# Nanobody edits against a Kineosporia STAS domain

A tyrosine, with its broad ring and hydrogen-bonding hydroxyl, stands out from a helix of the target, a STAS domain-containing protein from Kineosporia. Acidic residues share that helix, and nearby strands carry mostly nonpolar side chains. All structures and effects on binding described here came from computation rather than measurement.

Target sequence: MSRDHQTSEPENDAPGDVVVLAQDDHTLVILHGEIDVRVSDELEYAGRFSIDAGRRTVMDVRHVTMMDSVGVSFVVRLAAGLRSTGAELLLQGPSRRVAELITLVGAGDLARWLPEEAQVADVSAGQS

Starting nanobody (VHH): QVQLVESGGGLVQAGGSLTLSCVASGRTSSIKTVGWFRQAPGKEREFVAAIIFIFGITNYADSVKGRFTISRDDAKNTVYLQMNSLKPEETAVYYCAAKKRASNRVNEGLYEYWGQGTQVTVSS

Numbering runs sequentially along each chain and follows no antibody scheme. Edits always refer to the binder, and each mutant was made from and compared with the working design, the best so far.

At the start, binder K32 in CDR1 formed a salt bridge with target D17. In CDR2, I52, I54, F55 and I57 covered target V19, L21, I30, H32 and V123. CDR3 ran from target D17 and V20 across to the helix bearing E42 and Y45.

## Mutant 1: F55V, T58S, A102F

With F55V and T58S in CDR2 and A102F in CDR3, predicted affinity decreased sharply. F55 had covered target V19, I30, H32 and V123, A102 had lain against target D17, and T58 had made no lasting contact. The mutant could not be placed reliably, so its contacts were unknown. Losing the ring or crowding D17 may have been costly.

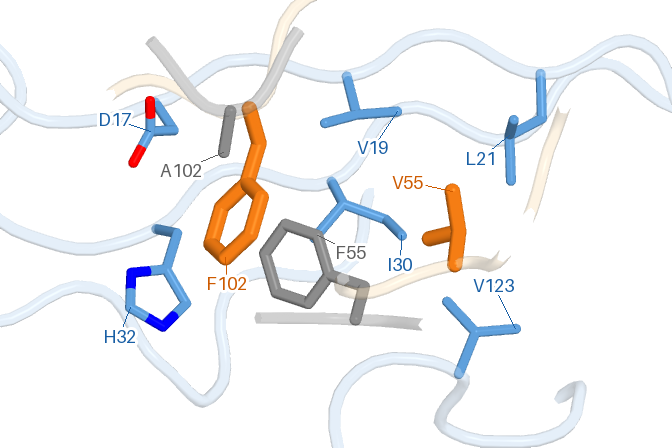
F55V and A102F near target D17, V19, I30 and H32, with old side chains gray, new ones orange and target residues blue. In every panel, a dashed line is a polar contact in that particular model; the text goes by what most predictions agree on, which may be fewer bonds.

## Mutant 2: F55W, G56L, R105H

Predicted affinity decreased with F55W, G56L and R105H. These enlarged the CDR2 ring, added a side chain at a position with no steady target contact, and replaced the CDR3 arginine that had rested on target Y45. No dependable pose emerged to show which edit mattered.

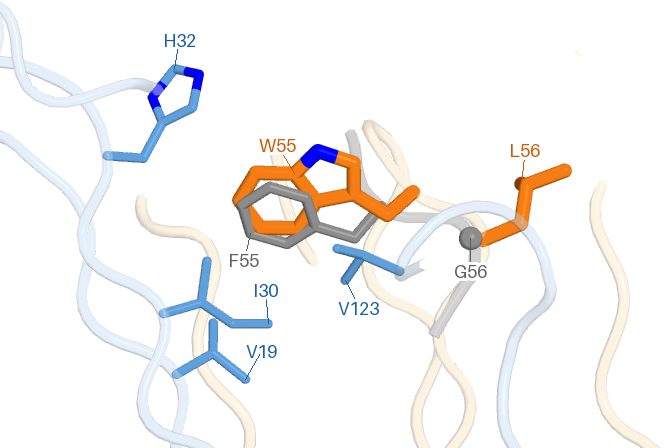
F55W and G56L, laid onto the earlier pose, near target V19, I30, H32 and V123.

## Mutant 3: K32F, G56L, I57F

K32F, G56L and I57F brought a large decrease in predicted affinity. Phenylalanine could not reproduce the lysine's salt bridge with target D17, and a ring replaced the isoleucine that had met target L21 and V123. The lost charge was a plausible cause, though the pose was too uncertain to tell.

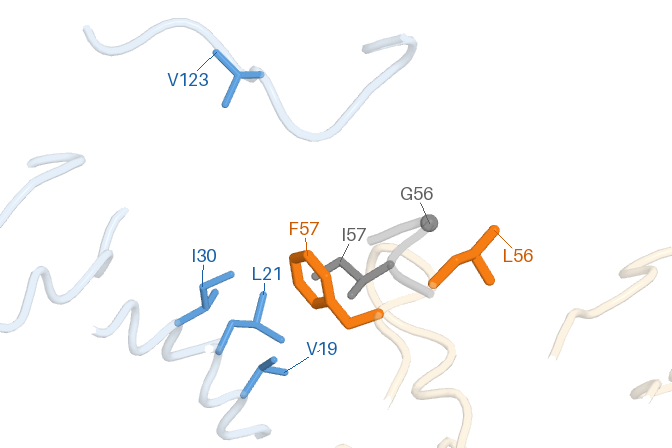
I57F and G56L near target V19, L21, I30 and V123.

## Mutant 4: G56I, R101G, S103R

G56I, R101G and S103R decreased predicted affinity steeply. R101 had paired with target E42, touched P15 and hydrogen-bonded to the backbone of R38, and glycine left no side chain for these tasks. S103, which had only grazed target V18 and V19, became bulky and charged. Again, the model gave no trustworthy placement.

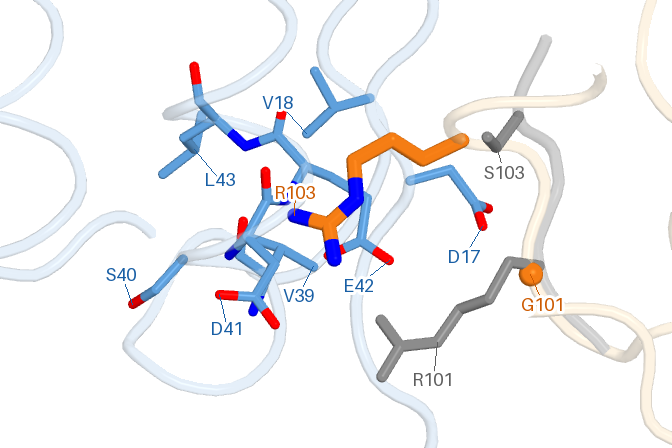
R101G and S103R, laid onto the earlier pose, near target D17, V18, D41 and E42.

## Mutant 5: I54Y, F55D

For I54Y with F55D, the predicted decrease in affinity was large. I54 had leaned on target H32, next to the mostly nonpolar patch under F55. Burying an aspartate there would probably be costly, but this remained an inference because the binding geometry was unresolved.

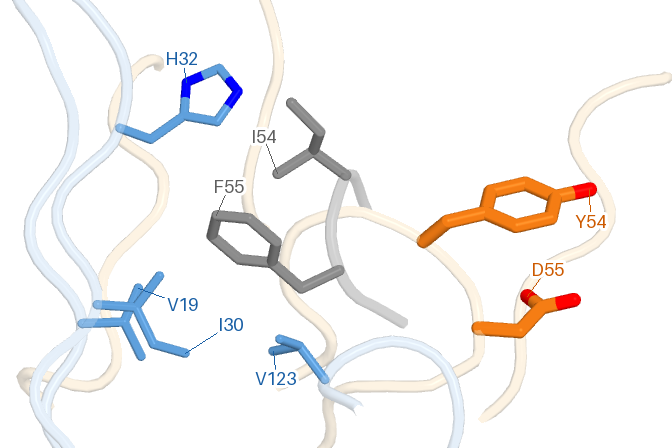
F55D and I54Y, laid onto the earlier pose, near target V19, I30, H32 and V123.

## Mutant 6: R101Y, R105L

R101Y and R105L increased predicted affinity greatly. Y101 lay against target E42 and Y45, giving up the arginine's salt bridge, while L105 met target F49 instead of Y45. Both edits put uncharged, packing side chains beside the helix's aromatic rings, which may explain the gain.

The pose also shifted. Binder A102 moved its packing from target D17 to V19 and formed a backbone hydrogen bond with V20, while binder I54 reached D17. Binder I52 left target V19, and N104 lost a hydrogen bond to the V20 backbone. This mutant became the working design.

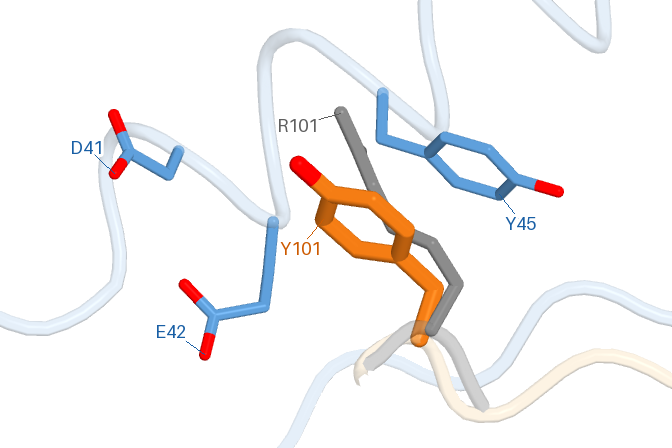
R101Y near target D41, E42 and Y45, with the old binder laid onto the new pose.

## Mutant 7: Y101Q, L105D

Predicted affinity increased with Y101Q and L105D. Q101 kept contact with target Y45 but lost E42. D105 still touched target F49 and added a hydrogen bond to Y45, and binder L110 also settled against Y45. The new bond may have outweighed the lost ring, although neither edit was tested alone. Both were carried forward.

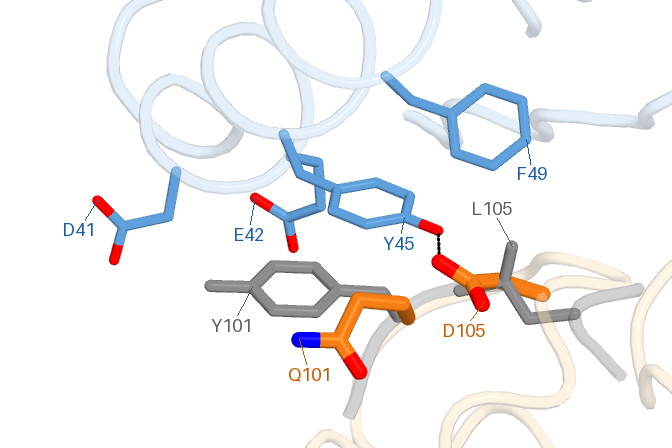
L105D and Y101Q near target D41, E42, Y45 and F49.

## Mutant 8: I57V, L110Y

I57V and L110Y left predicted affinity essentially unchanged. The shorter V57 held target L21 but no longer reached V123, while binder I54 picked up target V19. Y110 rested on target Y45 as leucine had. These positions seemed to allow some variation in size, and the working design stayed as it was.

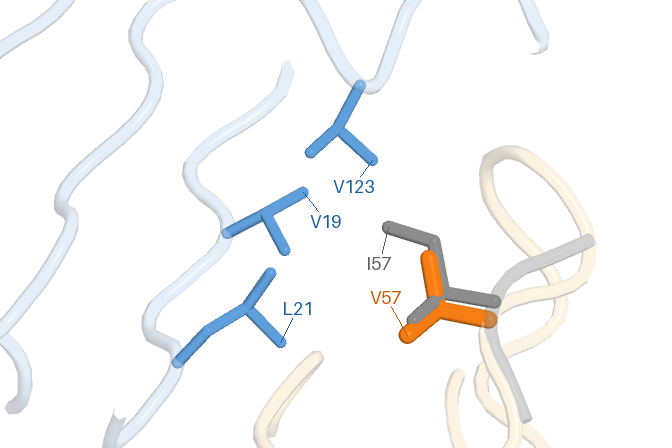
I57V near target V19, L21 and V123.

## Mutant 9: I54L, F55A, S103I

A large decrease in predicted affinity followed I54L, F55A and S103I. A55 retained only target S124, losing V19, I30, H32 and Q127. I103 reached target F49 but lacked the serine's hydrogen bond to Y45, and binder D105 lost F49. Binder L54 spread from target D17 onto V19 and H32, and I52 regained V19, which apparently could not make up for the missing ring and hydroxyl.

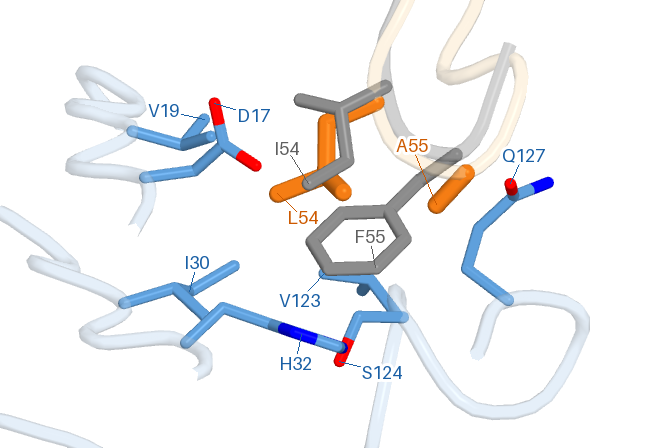
F55A and I54L near target D17, V19, I30, H32 and S124.

## Mutant 10: F55Y, I57F

With F55Y and I57F, predicted affinity held about level. Y55 kept target V19, I30 and H32 but lost S124 and Q127. F57 added target V19 and I30 to the isoleucine's L21 and V123. The patch accommodated both rings without evident benefit, and neither edit was kept.

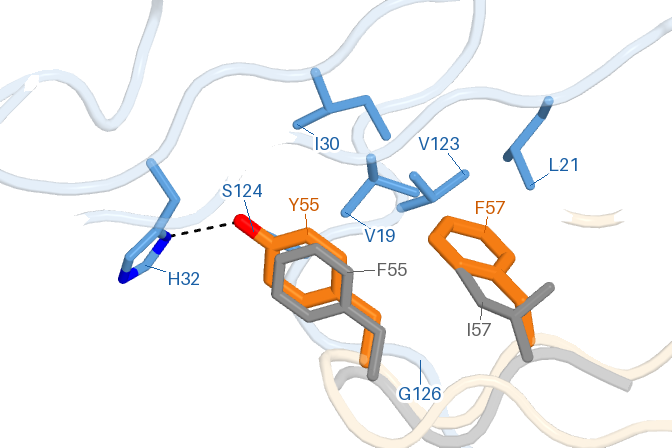
F55Y and I57F near target V19, L21, I30, H32 and V123.

## Mutant 11: F55L, L110H

F55L and L110H decreased predicted affinity. Like alanine before it, L55 touched only target S124, suggesting that nonpolar character alone was not enough to cover V19, I30 and H32. The more polar H110 also made only glancing contact with target Y45, where leucine had packed.

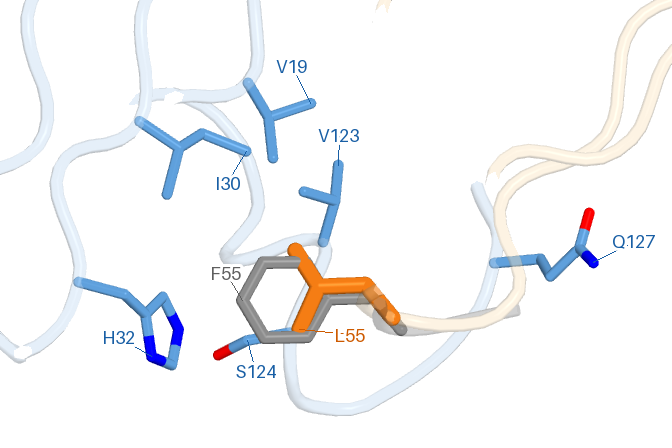
F55L near target V19, I30, H32 and S124.

## Mutant 12: K32R, Q101Y, V106D

K32R, Q101Y and V106D produced an increase in predicted affinity. Binder R32 preserved the salt bridge to target D17, and the restored Y101 spanned target E42 and Y45, now with D105 also in place. Neither valine nor aspartate at binder position 106 made steady contact. The tyrosine's wider coverage was a plausible explanation, but its share was not isolated. All three edits entered the working design.

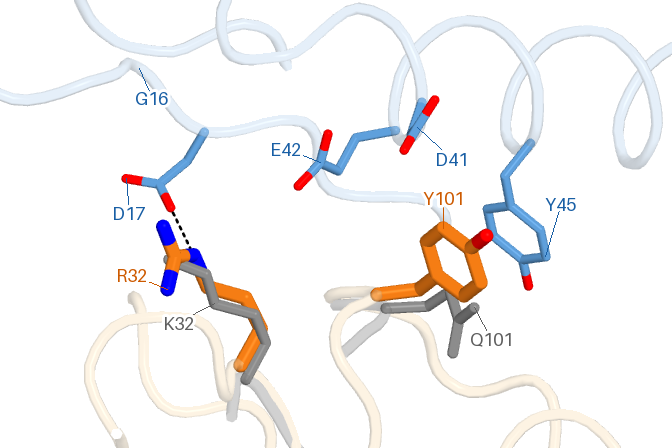
Q101Y and K32R near target D17, D41, E42 and Y45.

## Mutant 13: I54N, F55M

Predicted affinity decreased under I54N and F55M. N54 traded packing on target D17 and H32 for a hydrogen bond to D17. M55 kept target V19, I30 and S124 but also let go of H32. Uncovering that histidine may have cost more than an exposed hydrogen bond returned.

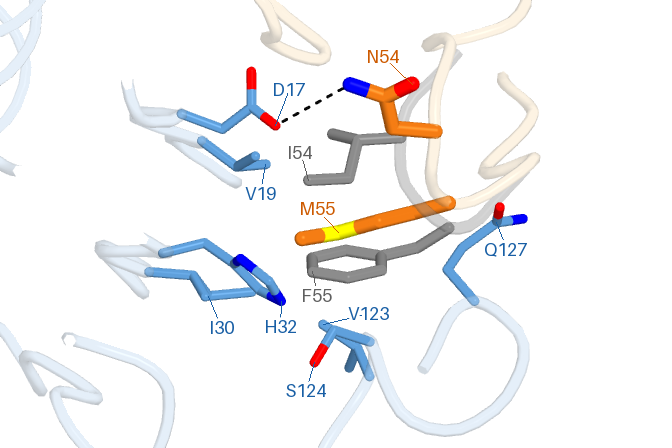
F55M and I54N near target D17, V19, I30, H32 and S124.

## Mutant 14: F55W, Y101L, A102T

The combination of F55W, Y101L and A102T decreased predicted affinity. W55 extended to target H63, V123 and Q127, with a backbone hydrogen bond to Q127. L101 still met target E42 and Y45, and T102 added a hydrogen bond to target D17. However, binder I54 lost D17, and binder K100 lost the salt bridge it made with target D41 in the working design. Those losses may have mattered more than the broader contact.

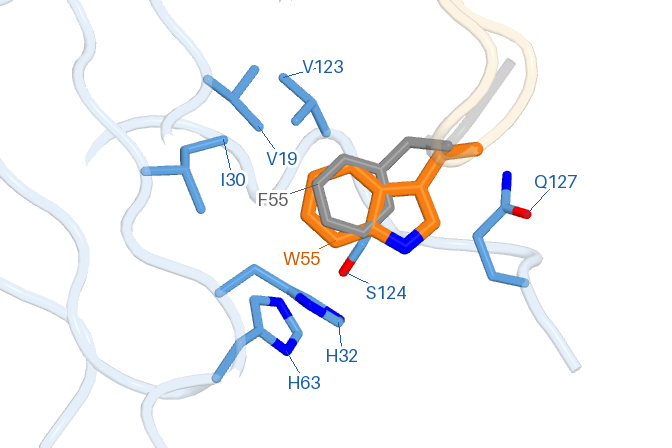
F55W near target V19, I30, H32, H63, V123 and Q127.

## Mutant 15: I54L, G56F, Y101N

With I54L, G56F and Y101N came a decrease in predicted affinity. L54 exchanged target D17 for V19, and the ring of F56 merely brushed target G126. Binder I52 gained target V19, while F55 gained H63 but lost I30. N101 kept target Y45 without E42, and the bridge from binder K100 to target D41 disappeared again. A weaker hold on the helix may have contributed.

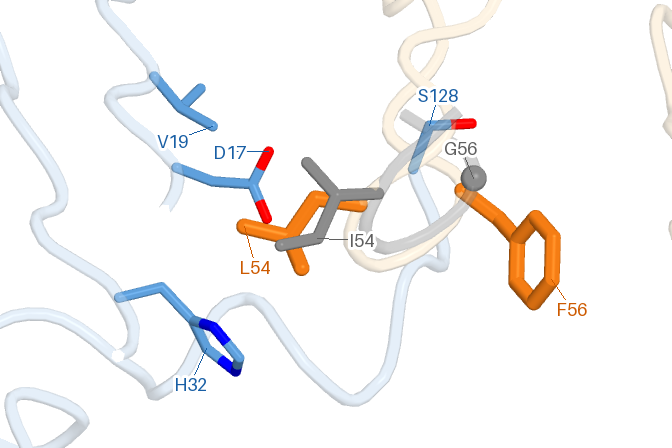
I54L and G56F near target D17, V19, H32 and S128.

## Mutant 16: F55Y, I57F

F55Y and I57F, now on the updated working design, made no appreciable difference to predicted affinity. Y55 retained the phenylalanine's contacts and hydrogen-bonded to target H32, and F57 again added target V19 and I30. The contacts did not explain why these additions brought no gain, and the edits were not kept.

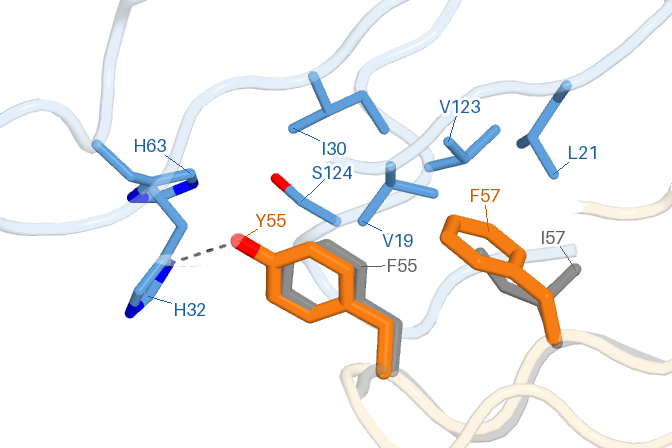
F55Y and I57F near target V19, L21, I30, H32 and V123.

## Mutant 17: Y101R, N104D, L110E

Y101R, N104D and L110E decreased predicted affinity. R101 stayed on target Y45 but lost E42 and came close to the like charge of target R48, while binder K100 lost target D41. D104 preserved the asparagine's hydrogen bonds to the backbone of target V20 and A22. E110 scarcely reached target Y45. Charge repulsion and thinner packing around that tyrosine were plausible causes.

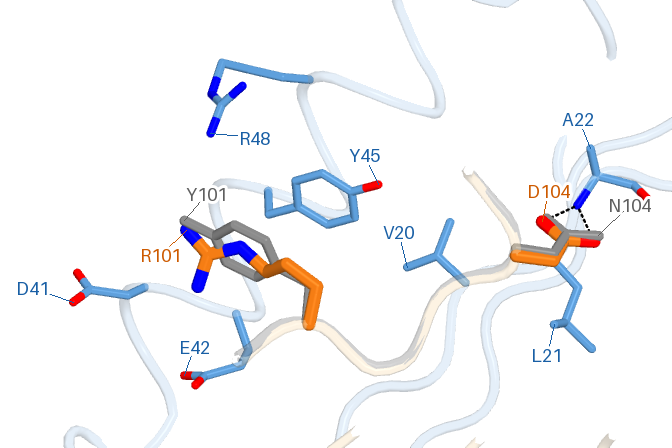
N104D and Y101R near target V20, A22, E42, Y45 and R48.

## Mutant 18: Y101F, S103I, L110Y

Predicted affinity decreased for Y101F, S103I and L110Y. F101 and Y110 kept their predecessors' packing on the target helix, and I103 added target F49. Yet target Y45 lost its hydrogen bonds with both binder S103 and D105. This suggested that extra nonpolar contact was a poor substitute for polar partners of its hydroxyl.

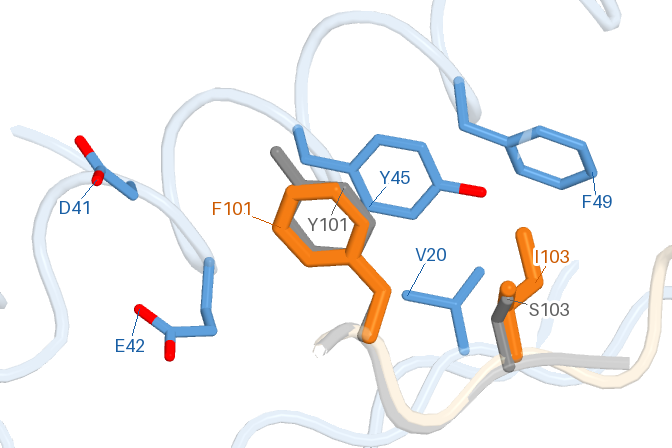
S103I and Y101F near target V20, E42, Y45 and F49.

## The final design

Mutant 12 was the best overall, with a confidently modelled interface and a large increase in predicted affinity over the start. It carried K32R, R101Y, R105D and V106D.

Final sequence: QVQLVESGGGLVQAGGSLTLSCVASGRTSSIRTVGWFRQAPGKEREFVAAIIFIFGITNYADSVKGRFTISRDDAKNTVYLQMNSLKPEETAVYYCAAKKYASNDDNEGLYEYWGQGTQVTVSS

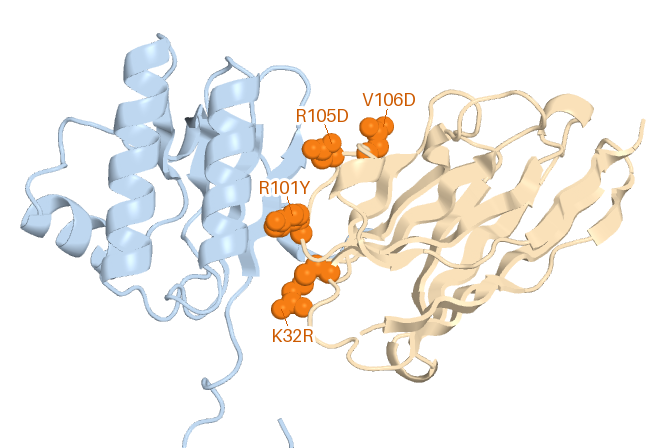
The whole final complex, with the target pale blue, the binder pale orange and side chains that differ from the start as orange spheres.

## What this target wants from a binder

The predictions favored surrounding target Y45 with both packing and hydrogen bonds. In CDR3, that meant tyrosine at 101, a small hydroxyl-bearing serine at 103, aspartate at 105 and leucine at 110, where tyrosine was tolerated in one mutant. Binder A102 and N104 held the strand at target V20 through backbone hydrogen bonds, and positive side chains at binder 32 and 100 paired with target D17 and D41.

In CDR2, the predictions favored phenylalanine at 55 over target V19, I30 and H32, with tyrosine comparable when paired with F57. Isoleucine suited 54, and 57 accepted nonpolar side chains of several sizes.

The changes to avoid were nonaromatic residues or tryptophan at 55, bulk at G56, replacement of S103, a return to arginine at 101, and histidine or glutamate at 110. Each appeared only in mutants with decreased predicted affinity, though always alongside other edits, so their individual costs remained uncertain.